The target is a looped-hinge helix DNA-binding domain of the AbrB family from Mesotoga, and its sequence may represent one domain of a larger protein. The site considered here is largely helical, with adjoining loops, and mixes nonpolar and charged side chains. The binder is an antibody Fv with a heavy chain (HC) and a light chain (LC).

Target sequence: MSTRLLRPTERGQITIPKEARDKLKITPDSRFKVSVEGDKIIYQLVSPFDMIVKEFQKEAEARGYTKEELENELEKVRKKLFKEIYDESDD

Starting Fv: VH: EVQLVQSGAEVKKPGASVKVSCKASGYNFTFYYMSWVRQAPGQRLEWMGYINPINGRTKYNEKFTGRVTITRDTSASTAYMELSSLRSEDTAVYYCARDSGPLGYLLGGAFAYWGQGTLVTVSS VL: DIQMTQSPSSLSASVGDRVTITCRASQDISNNLNWYQQKPGKAPKLLLYYASRLESGVPSRFSGSGSGTDYTLTISSLQPEDFATYFCQQSYSRRFTFGGGTKVEIK

This is the structural model for those sequences.
């Protein structure tokens, strides 16, 4: 990926370059942790696994799952989630 | 708020194809399977297939073998269903429906969210 | 495929009546049974899932029971907005199948 100079809008918006979006599989649902170190702004892509676990917790709370019920469901999911997220062989 | 908005009604001739879109909003599109379900006039609901939006893998009802193709565009949060070699008995309302559980977990396989439906009329 | 048989196919009832609708699966589906309401020209609305769990926002007059192959939807006191068609659906198999429906009409 080549070095680029980006100009933010008046509202501070910067477009993530398409090549970076393709390489990291960034979608509109992707999330980043942002930090500043010296003259650098560091955007770190949040793991899809962490995002799915958060979605599980949200849905389980909405449905009235107990902590124990949720943990049991998450245990089942952990064994399979790698294949679902990273598109490994799942036959 | 979860919303599924489908493309408009279609009128087709026998032998043609139709492609219906379903634009999703209000949730993380890639974390829930999307199903397609149809209903012919006066008939029961009939599940056609689903797609895993993360990897694009599908499972189809064998009744539609070789005629149905479900795809998605993750950047547009949109699923598509294409039905080919249309016959008059394919006249129906076609729905997209989101699975209730993330990747089918948490008692998945219920459909809490539906598109508004797309009428496809196949006539000569 | 798992066959889902509903009965009756239609019924007539008055506001305030208790209504029961049955759904039979061709094999044990271990409570993986969902119920939907559908009004003319509208998409189905999920009422109950896992045989007896009430979907958020659904009135408590709707209840579900059953196990194994036999399941029942009950409306304890029918309201004017409840005149609709009701479908069961199994989710035991990922090849989802629906019942033929029960039309509830005003007497």
């Amino acid at each position: 990926m080549s070095t680029r100079l980006l100009r933010p809008t008046e509202r501070g918006q910067i477009t993530i370059p398409k090549e970076a979006r393709d390489k990291l599989k960034i979608t509109p649902d992707s999330r980043f942790k942002v930090s500043v170190e010296g003259d650098k702004i560091i955007y770190q892509l949040v793991s899809p696994f962490d995002m799915i676990v958060k979605e599980f917790q949200k849905e389980a709370e909405a449905r009235g799952y107990t902590k124990e019920e949720l943990e049991n469901e998450l245990e089942k999911v952990r064994k399979k989630l790698f294949k679902e997220i990273y598109d490994e062989s799942d036959d | 708020e979860v919303q599924l908005v489908q493309s408009g009604a279609e009128v087709k001739k026998p032998g043609a194809s139709v492609k219906v879109s379903c634009k999703a909003s209000g949730y993380n599109f890639t974390f829930y399977y999307m199903s397609w379900v149809r209903q012919a006039p006066g008939q029961r609901l009939e599940w056609m297939g689903y797609i895993n939006p993360i990897n694009g893998r599908t499972k189809y009802n064998e009744k539609f073998t070789g005629r149905v193709t479900i795809t998605r565009d993750t950047s547009a949060s949109t699923a598509y269903m294409e039905l080919s070699s249309l016959r008059s008995e394919d006249t129906a309302v076609y729905y997209c429906a989101r699975d209730s559980g993330p990747l089918g977990y948490l008692l998945g396989g219920a459909f809490a969210y539906w598109g508004q439906g797309t009428l496809v009329t196949v006539s000569s | 495929d798992i066959q889902m048989t509903q009965s009756p196919s239609s019924l007539s009832a008055s506001v305030g009546d208790r209504v029961t609708i049955t759904c039979r699966a061709s094999q044990d589906i271990s409570n993986n049974l969902n119920w939907y309401q559908q009004k003319p020209g509208k998409a189905p609305k999920l009422l109950l899932y896992y045989a007896s769990r009430l979907e958020s926002g659904v009135p408590s007059r709707f209840s579900g029971s059953g196990s194994g192959t036999d399941y029942t939807l009950t409306i304890s006191s029918l309201q004017p907005e409840d005149f609709a068609t009701y479908f069961c659906q199994q989710s035991y198999s990922r090849r989802f199948t629906f019942g033929g429906g029960t039309k509830v009409e005003i007497k």

All structures and binding effects are computational predictions, with no experimental measurement behind them. Residues are numbered sequentially along each chain, not by an antibody numbering scheme, and binder residues carry an HC or LC prefix. Each mutant is made from and compared with the incumbent, the best design up to that point.

## Mutant 1: HC Y27F/G101R

HC Y27F/G101R is predicted to be deleterious. It removes a hydroxyl from CDR-H1 and puts a long, positive side chain in place of a flexible glycine in CDR-H3. Neither the starting Fv nor the mutant can be placed reliably on the target, so contacts offer no explanation. The starting Fv remains the incumbent.

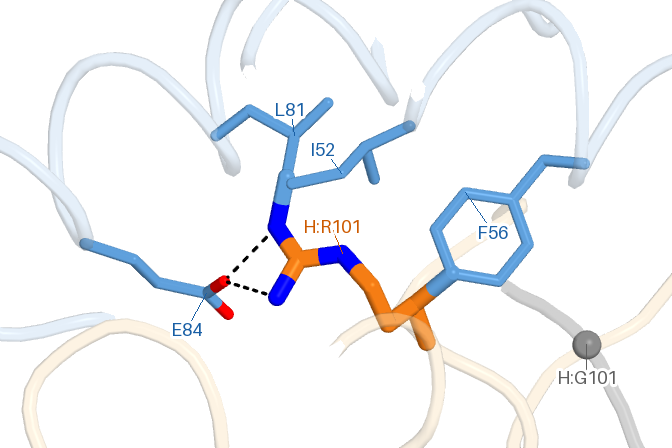
HC G101R near target I52, F56, L81 and E84, with the old binder overlaid on the new pose; in the close-ups, old side chains are gray, new ones orange and target residues blue. These views use one predicted model apiece and draw its polar contacts as dashes; the description keeps to bonds found in a majority of the models.

## Mutant 2: HC L103D

HC L103D ranks lower than the incumbent. A nonpolar CDR-H3 side chain becomes a short carboxylate, which is generally costly to withdraw from water. That cost may matter here, but the binding mode is still unresolved. The substitution is dropped.

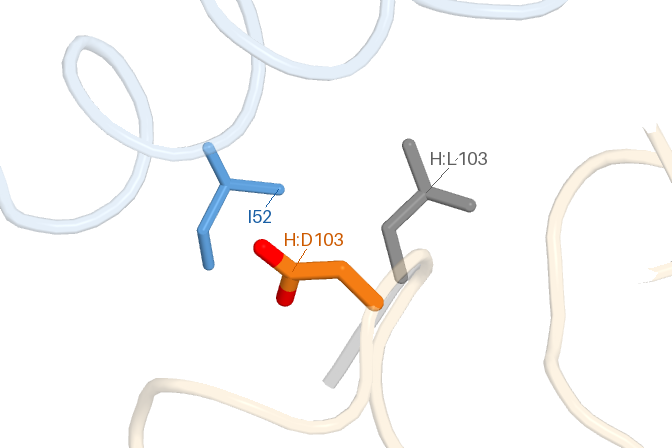
HC L103D near target I52, with the old binder overlaid on the new pose.

## Mutant 3: HC N28A/Y32T

HC N28A/Y32T comes out behind in the prediction and is not retained. Both substitutions shorten CDR-H1 side chains, and the second removes an aromatic ring. With no dependable model of the complex before or after, the loss cannot be traced to either.

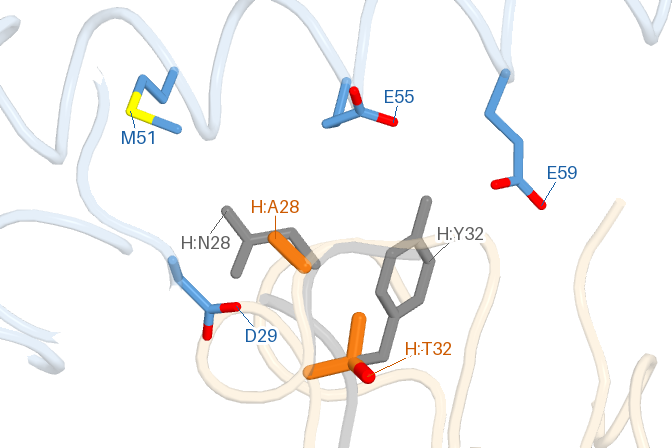
HC Y32T and N28A with target D29, M51, E55 and E59.

## Mutant 4: HC Y32K/Y105R/L106A

With HC Y32K/Y105R/L106A, predicted binding is weaker. Tyrosines in CDR-H1 and CDR-H3 become positively charged residues, and a CDR-H3 leucine is cut back to alanine. The loops thus have less nonpolar surface to bury, although the uncertain pose leaves this explanation untested. The incumbent stands.

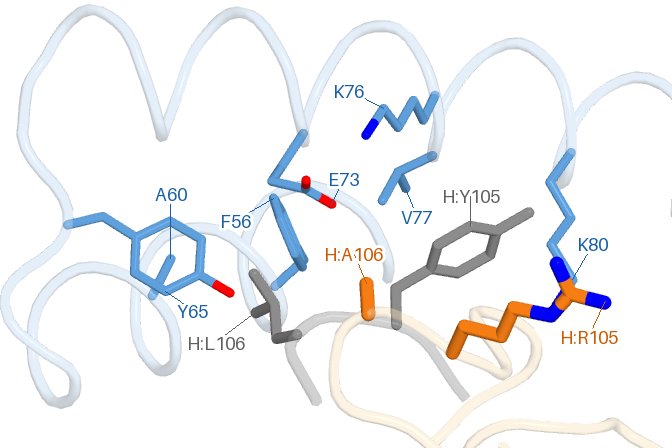
HC L106A and Y105R with target F56, A60, Y65, E73, K76, V77 and K80.

## Mutant 5: LC R53K

LC R53K is predicted to be neutral. This conservative CDR-L2 substitution keeps the positive charge while exchanging a guanidinium group for an amine. The position of the Fv on the target remains unclear, and arginine is kept.

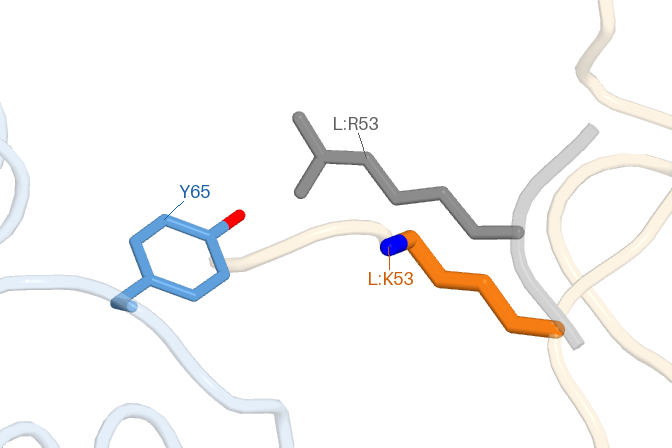
LC R53K with target Y65.

## Mutant 6: HC I54F/L103F

HC I54F/L103F is predicted to be beneficial and becomes the incumbent. The model now settles into an interpretable pose. In CDR-H2, HC F54 rests against target P48 and I85, while in CDR-H3, HC F103 meets target I52, L81 and the side of E84.

These partners are mostly nonpolar, and the broad phenyl rings plausibly cover them better than isoleucine and leucine do. Such an environment would also account for the poor showing of aspartate at HC 103. Because the two rings arrive together, their separate contributions are unknown.

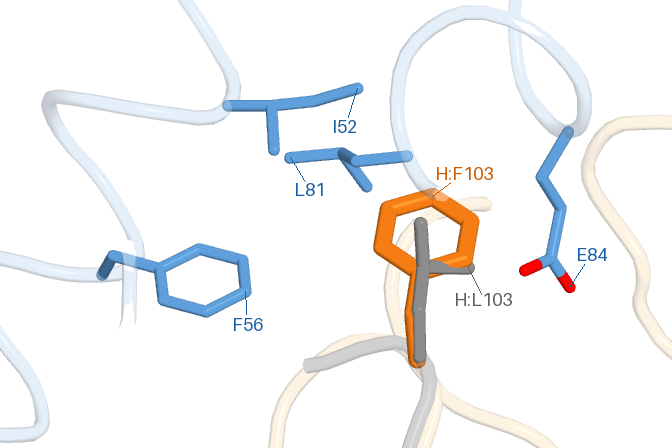
HC L103F with target I52, F56, L81 and E84.

## Mutant 7: LC R53K

On the new background, LC R53K ranks about level with the incumbent. The arginine only grazes target Y65, and the lysine makes no persistent contact with the target. Giving up so marginal an interaction appears to cost little. The substitution is not carried forward.

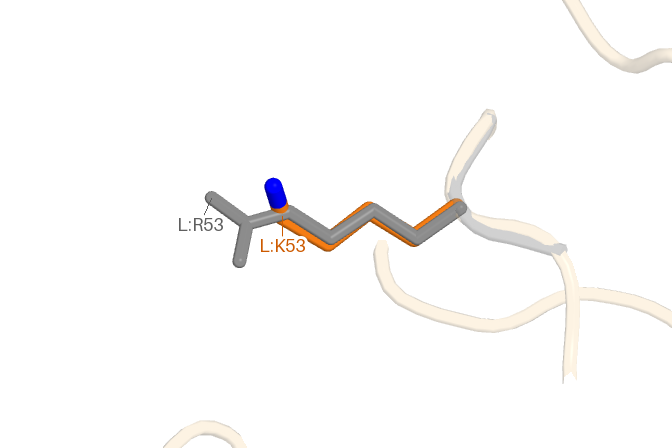
LC R53K, with the old binder overlaid on the new pose and no target residue near enough to be drawn.

## Mutant 8: HC N28S/G101M/Y105L

HC N28S/G101M/Y105L comes out ahead in the prediction, and all three substitutions are kept. In CDR-H3, HC G101 only brushes target R63, whereas methionine lies against target F56, E59 and A60. HC Y105 contacts target F56 and V77; leucine retains F56 and instead reaches K80 and L81. In CDR-H1, HC S28 makes slight contact with target D29, where asparagine has no steady partner.

Elsewhere, HC T30 gains backbone and side-chain hydrogen bonds to target D29, and HC F54 reaches target I52. HC L106 loses its contact with target E59 and its backbone hydrogen bond to R63. Better nonpolar coverage around target F56 is a reasonable explanation for the net gain, though no substitution is isolated. Methionine may suit HC 101 better than the arginine of mutant 1 because it adds bulk without charge.

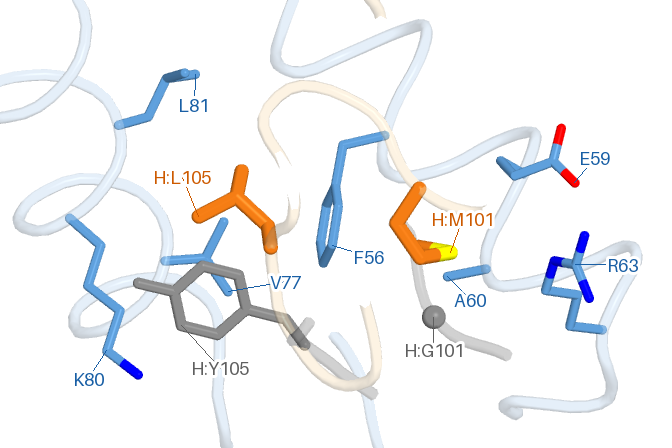
HC Y105L and G101M with target F56, E59, A60, R63, V77, K80 and L81.

## Mutant 9: HC F31R/F54I/L105Y

HC F31R/F54I/L105Y ranks far lower and is discarded. In the incumbent, HC F31 of CDR-H1 lies on target M51, I52 and E55, HC F54 on target P48, I52 and I85, and HC L105 on target F56, K80 and L81. The mutant no longer adopts a reliable pose.

It places a charge at a largely nonpolar contact and reverses two earlier substitutions. Disturbing three hydrophobic anchors at once probably explains the size of the loss, but their shares cannot be separated.

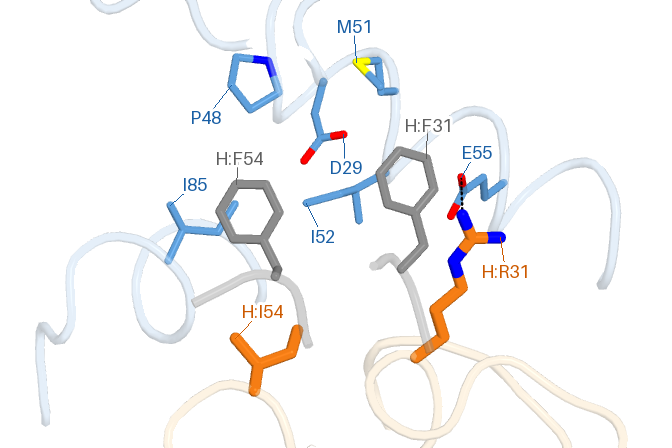
HC F31R and F54I with target D29, P48, M51, I52, E55 and I85.

## Mutant 10: HC S100V

For HC S100V, predicted binding is stronger, and valine is adopted. At this CDR-H3 position, serine forms a backbone hydrogen bond to target R63, which gives way to side-chain packing by valine against the same residue. HC S28 also sits more closely against target D29.

Arginine has an aliphatic stem beneath its charged tip, so a small nonpolar partner can suit it. Valine may also restrict the loop's flexibility, although the contacts do not establish this.

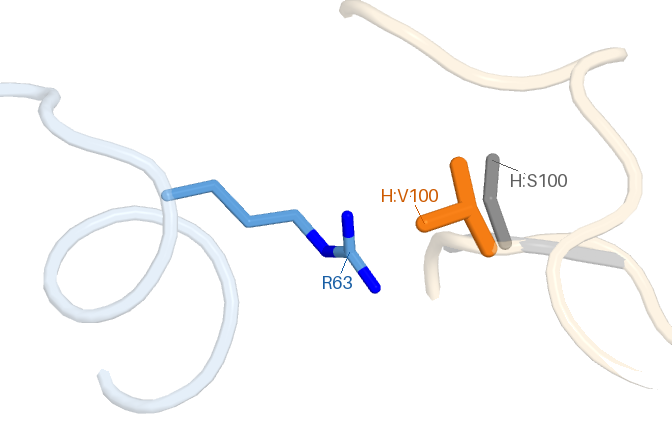
HC S100V with target R63.

## Mutant 11: HC N55V

HC N55V is predicted to be neutral. In CDR-H2, asparagine hydrogen-bonds to the backbone of target E84, whereas valine leans on target I85. HC N52 picks up a hydrogen bond to the E84 backbone, and HC R57 forms a salt bridge with the E84 side chain. The lost and gained interactions seem to balance, and the incumbent is unchanged.

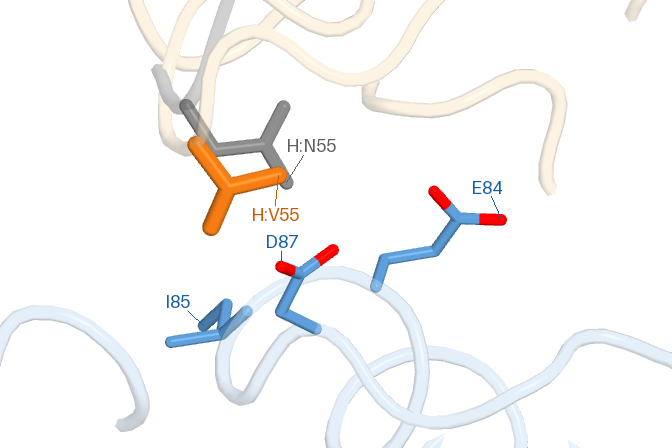
HC N55V with target E84, I85 and D87.

## Mutant 12: HC Y50A/N55V and LC R53K

HC Y50A/N55V combined with LC R53K ranks higher and replaces the incumbent. Neither tyrosine nor alanine at HC 50, in CDR-H2, is in steady contact with the target. HC V55 again trades the hydrogen bond to target E84 for contact with I85, while HC N52 and R57 engage E84. LC K53 stays against target Y65 but lacks the hydrogen bond that arginine makes to the target R63 backbone in the preceding incumbent. HC Y32 gains a hydrogen bond to target E59.

HC N55V and LC R53K are each neutral alone, the latter on earlier backgrounds. Removing the HC 50 ring may let nearby loops settle, or the substitutions may act jointly. HC Y50A is not tested alone, and the contacts do not decide the matter.

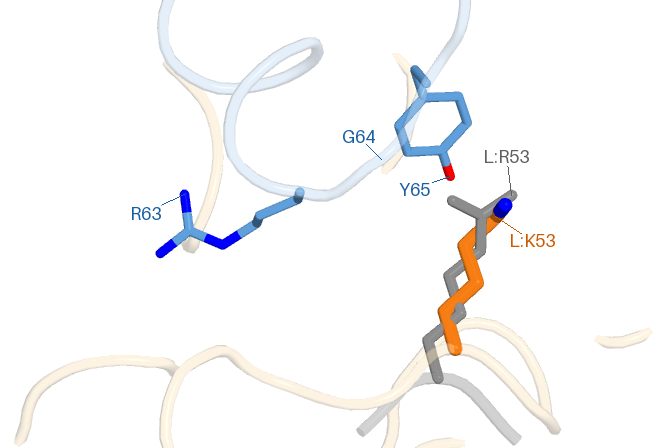
LC R53K with target R63, G64 and Y65.

## Mutant 13: HC F31Y/R57K/L105Y

HC F31Y/R57K/L105Y is predicted to be deleterious and is set aside. HC Y31 preserves the phenylalanine's contacts with target D29, M51, I52 and E55 and adds a hydrogen bond to the D29 backbone. In CDR-H2, however, HC R57 provides a salt bridge to target E84, a hydrogen bond to the D87 backbone and contact with E88, while lysine merely skims D87. HC Y105 keeps target F56 but lacks leucine's contacts with V77, K80 and L81.

HC Y33 also loses its packing against target E84, and HC F103 that against I85. Positively charged LC R94 is no longer close to target K80, but any relief from repulsion is evidently insufficient. The contacts point to HC 57 and 105 as the likelier liabilities, without isolating either.

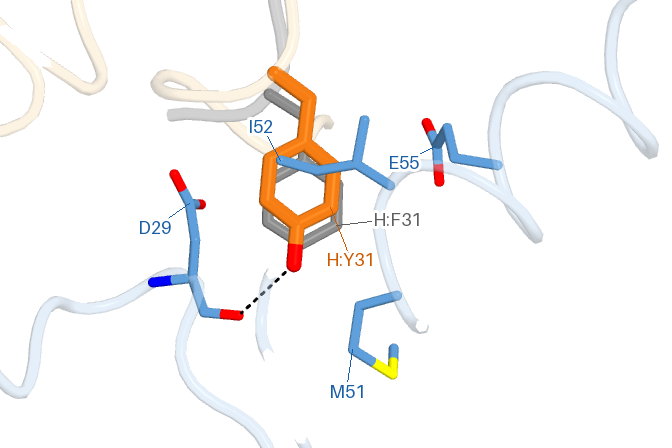
HC F31Y with target D29, M51, I52 and E55.

## Mutant 14: HC F103H

HC F103H comes out behind in the prediction. Phenylalanine spans target I52, L81, E84 and I85, whereas histidine reaches only I52 and L81. HC F31 loses contact with target D29, and LC R94 again moves away from target K80.

The smaller, more polar ring probably fills this patch less well. Together with the aspartate result, this suggests that HC 103 needs a large nonpolar side chain. Phenylalanine is retained.

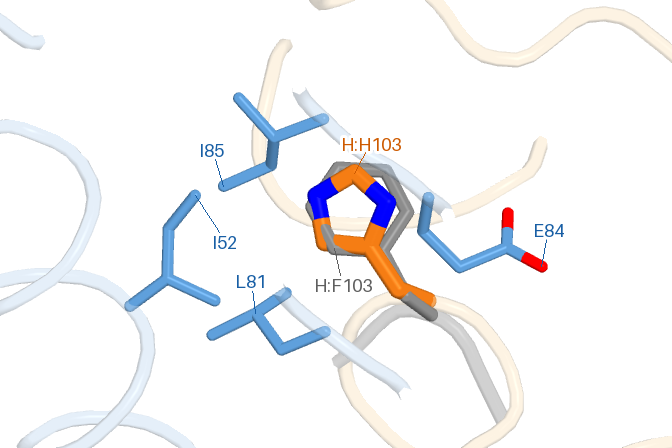
HC F103H with target I52, L81, E84 and I85.

## Mutant 15: HC F31N/P102Y/Y113T

With HC F31N/P102Y/Y113T, predicted binding is much weaker. In the incumbent, HC F31 covers target D29, M51, I52 and E55. In CDR-H3, HC P102 sits against target E55 and F56, and HC Y113 is at the fringe of target R63. The mutant's placement is too uncertain to assign contacts.

Asparagine removes an aromatic anchor, and replacing proline with tyrosine may reshape the loop or crowd the helix. Both mutants that remove the HC 31 ring fare very poorly, although each carries other substitutions. The incumbent is kept.

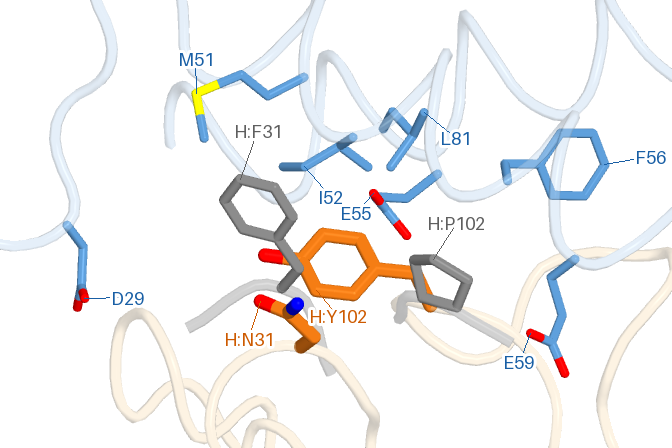
HC P102Y and F31N with target D29, M51, I52, E55, F56, E59 and L81.

## Final design and site preferences

The best design is mutant 12, which carries HC N28S/Y50A/I54F/N55V/S100V/G101M/L103F/Y105L and LC R53K. It ranks far above the starting Fv, and its interface is predicted with moderate confidence.

Final Fv: VH: EVQLVQSGAEVKKPGASVKVSCKASGYSFTFYYMSWVRQAPGQRLEWMGAINPFVGRTKYNEKFTGRVTITRDTSASTAYMELSSLRSEDTAVYYCARDVMPFGLLLGGAFAYWGQGTLVTVSS VL: DIQMTQSPSSLSASVGDRVTITCRASQDISNNLNWYQQKPGKAPKLLLYYASKLESGVPSRFSGSGSGTDYTLTISSLQPEDFATYFCQQSYSRRFTFGGGTKVEIK

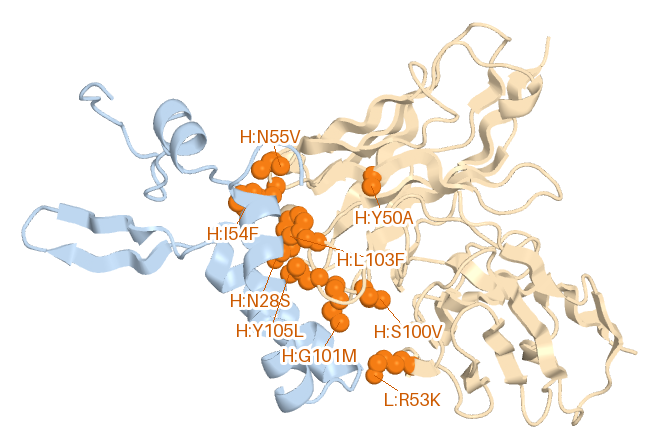
The final complex, with the target pale blue, the binder pale orange and side chains that differ from the start shown as orange spheres.

The predictions favor a binder that covers the target's nonpolar helical surface, chiefly through the heavy chain. Aromatic rings at HC 31, 54 and 103 together cover target P48, M51, I52, L81 and I85, with HC F103 having the most direct support. Around target F56, the favored arrangement is methionine at HC 101, proline at HC 102 and leucine at HC 105 and 106. A small nonpolar residue at HC 100 suits target R63.

Polar partners surround this core in the model. HC T30 hydrogen-bonds to target D29, and HC Y32 to target E55 and E59. HC Y33, N52 and R57 converge on target E84, while HC R98 pairs with target E59 and LC E55 with target R63. HC 55 tolerates asparagine or valine, and LC 53 arginine or lysine.

The predictions disfavor charged or polar residues at HC 103. On the weaker evidence of combined substitutions, they also argue against losing the ring at HC 31 or 32, placing arginine at HC 101 or 105, restoring isoleucine at HC 54 or tyrosine at HC 105, and replacing HC R57 or P102.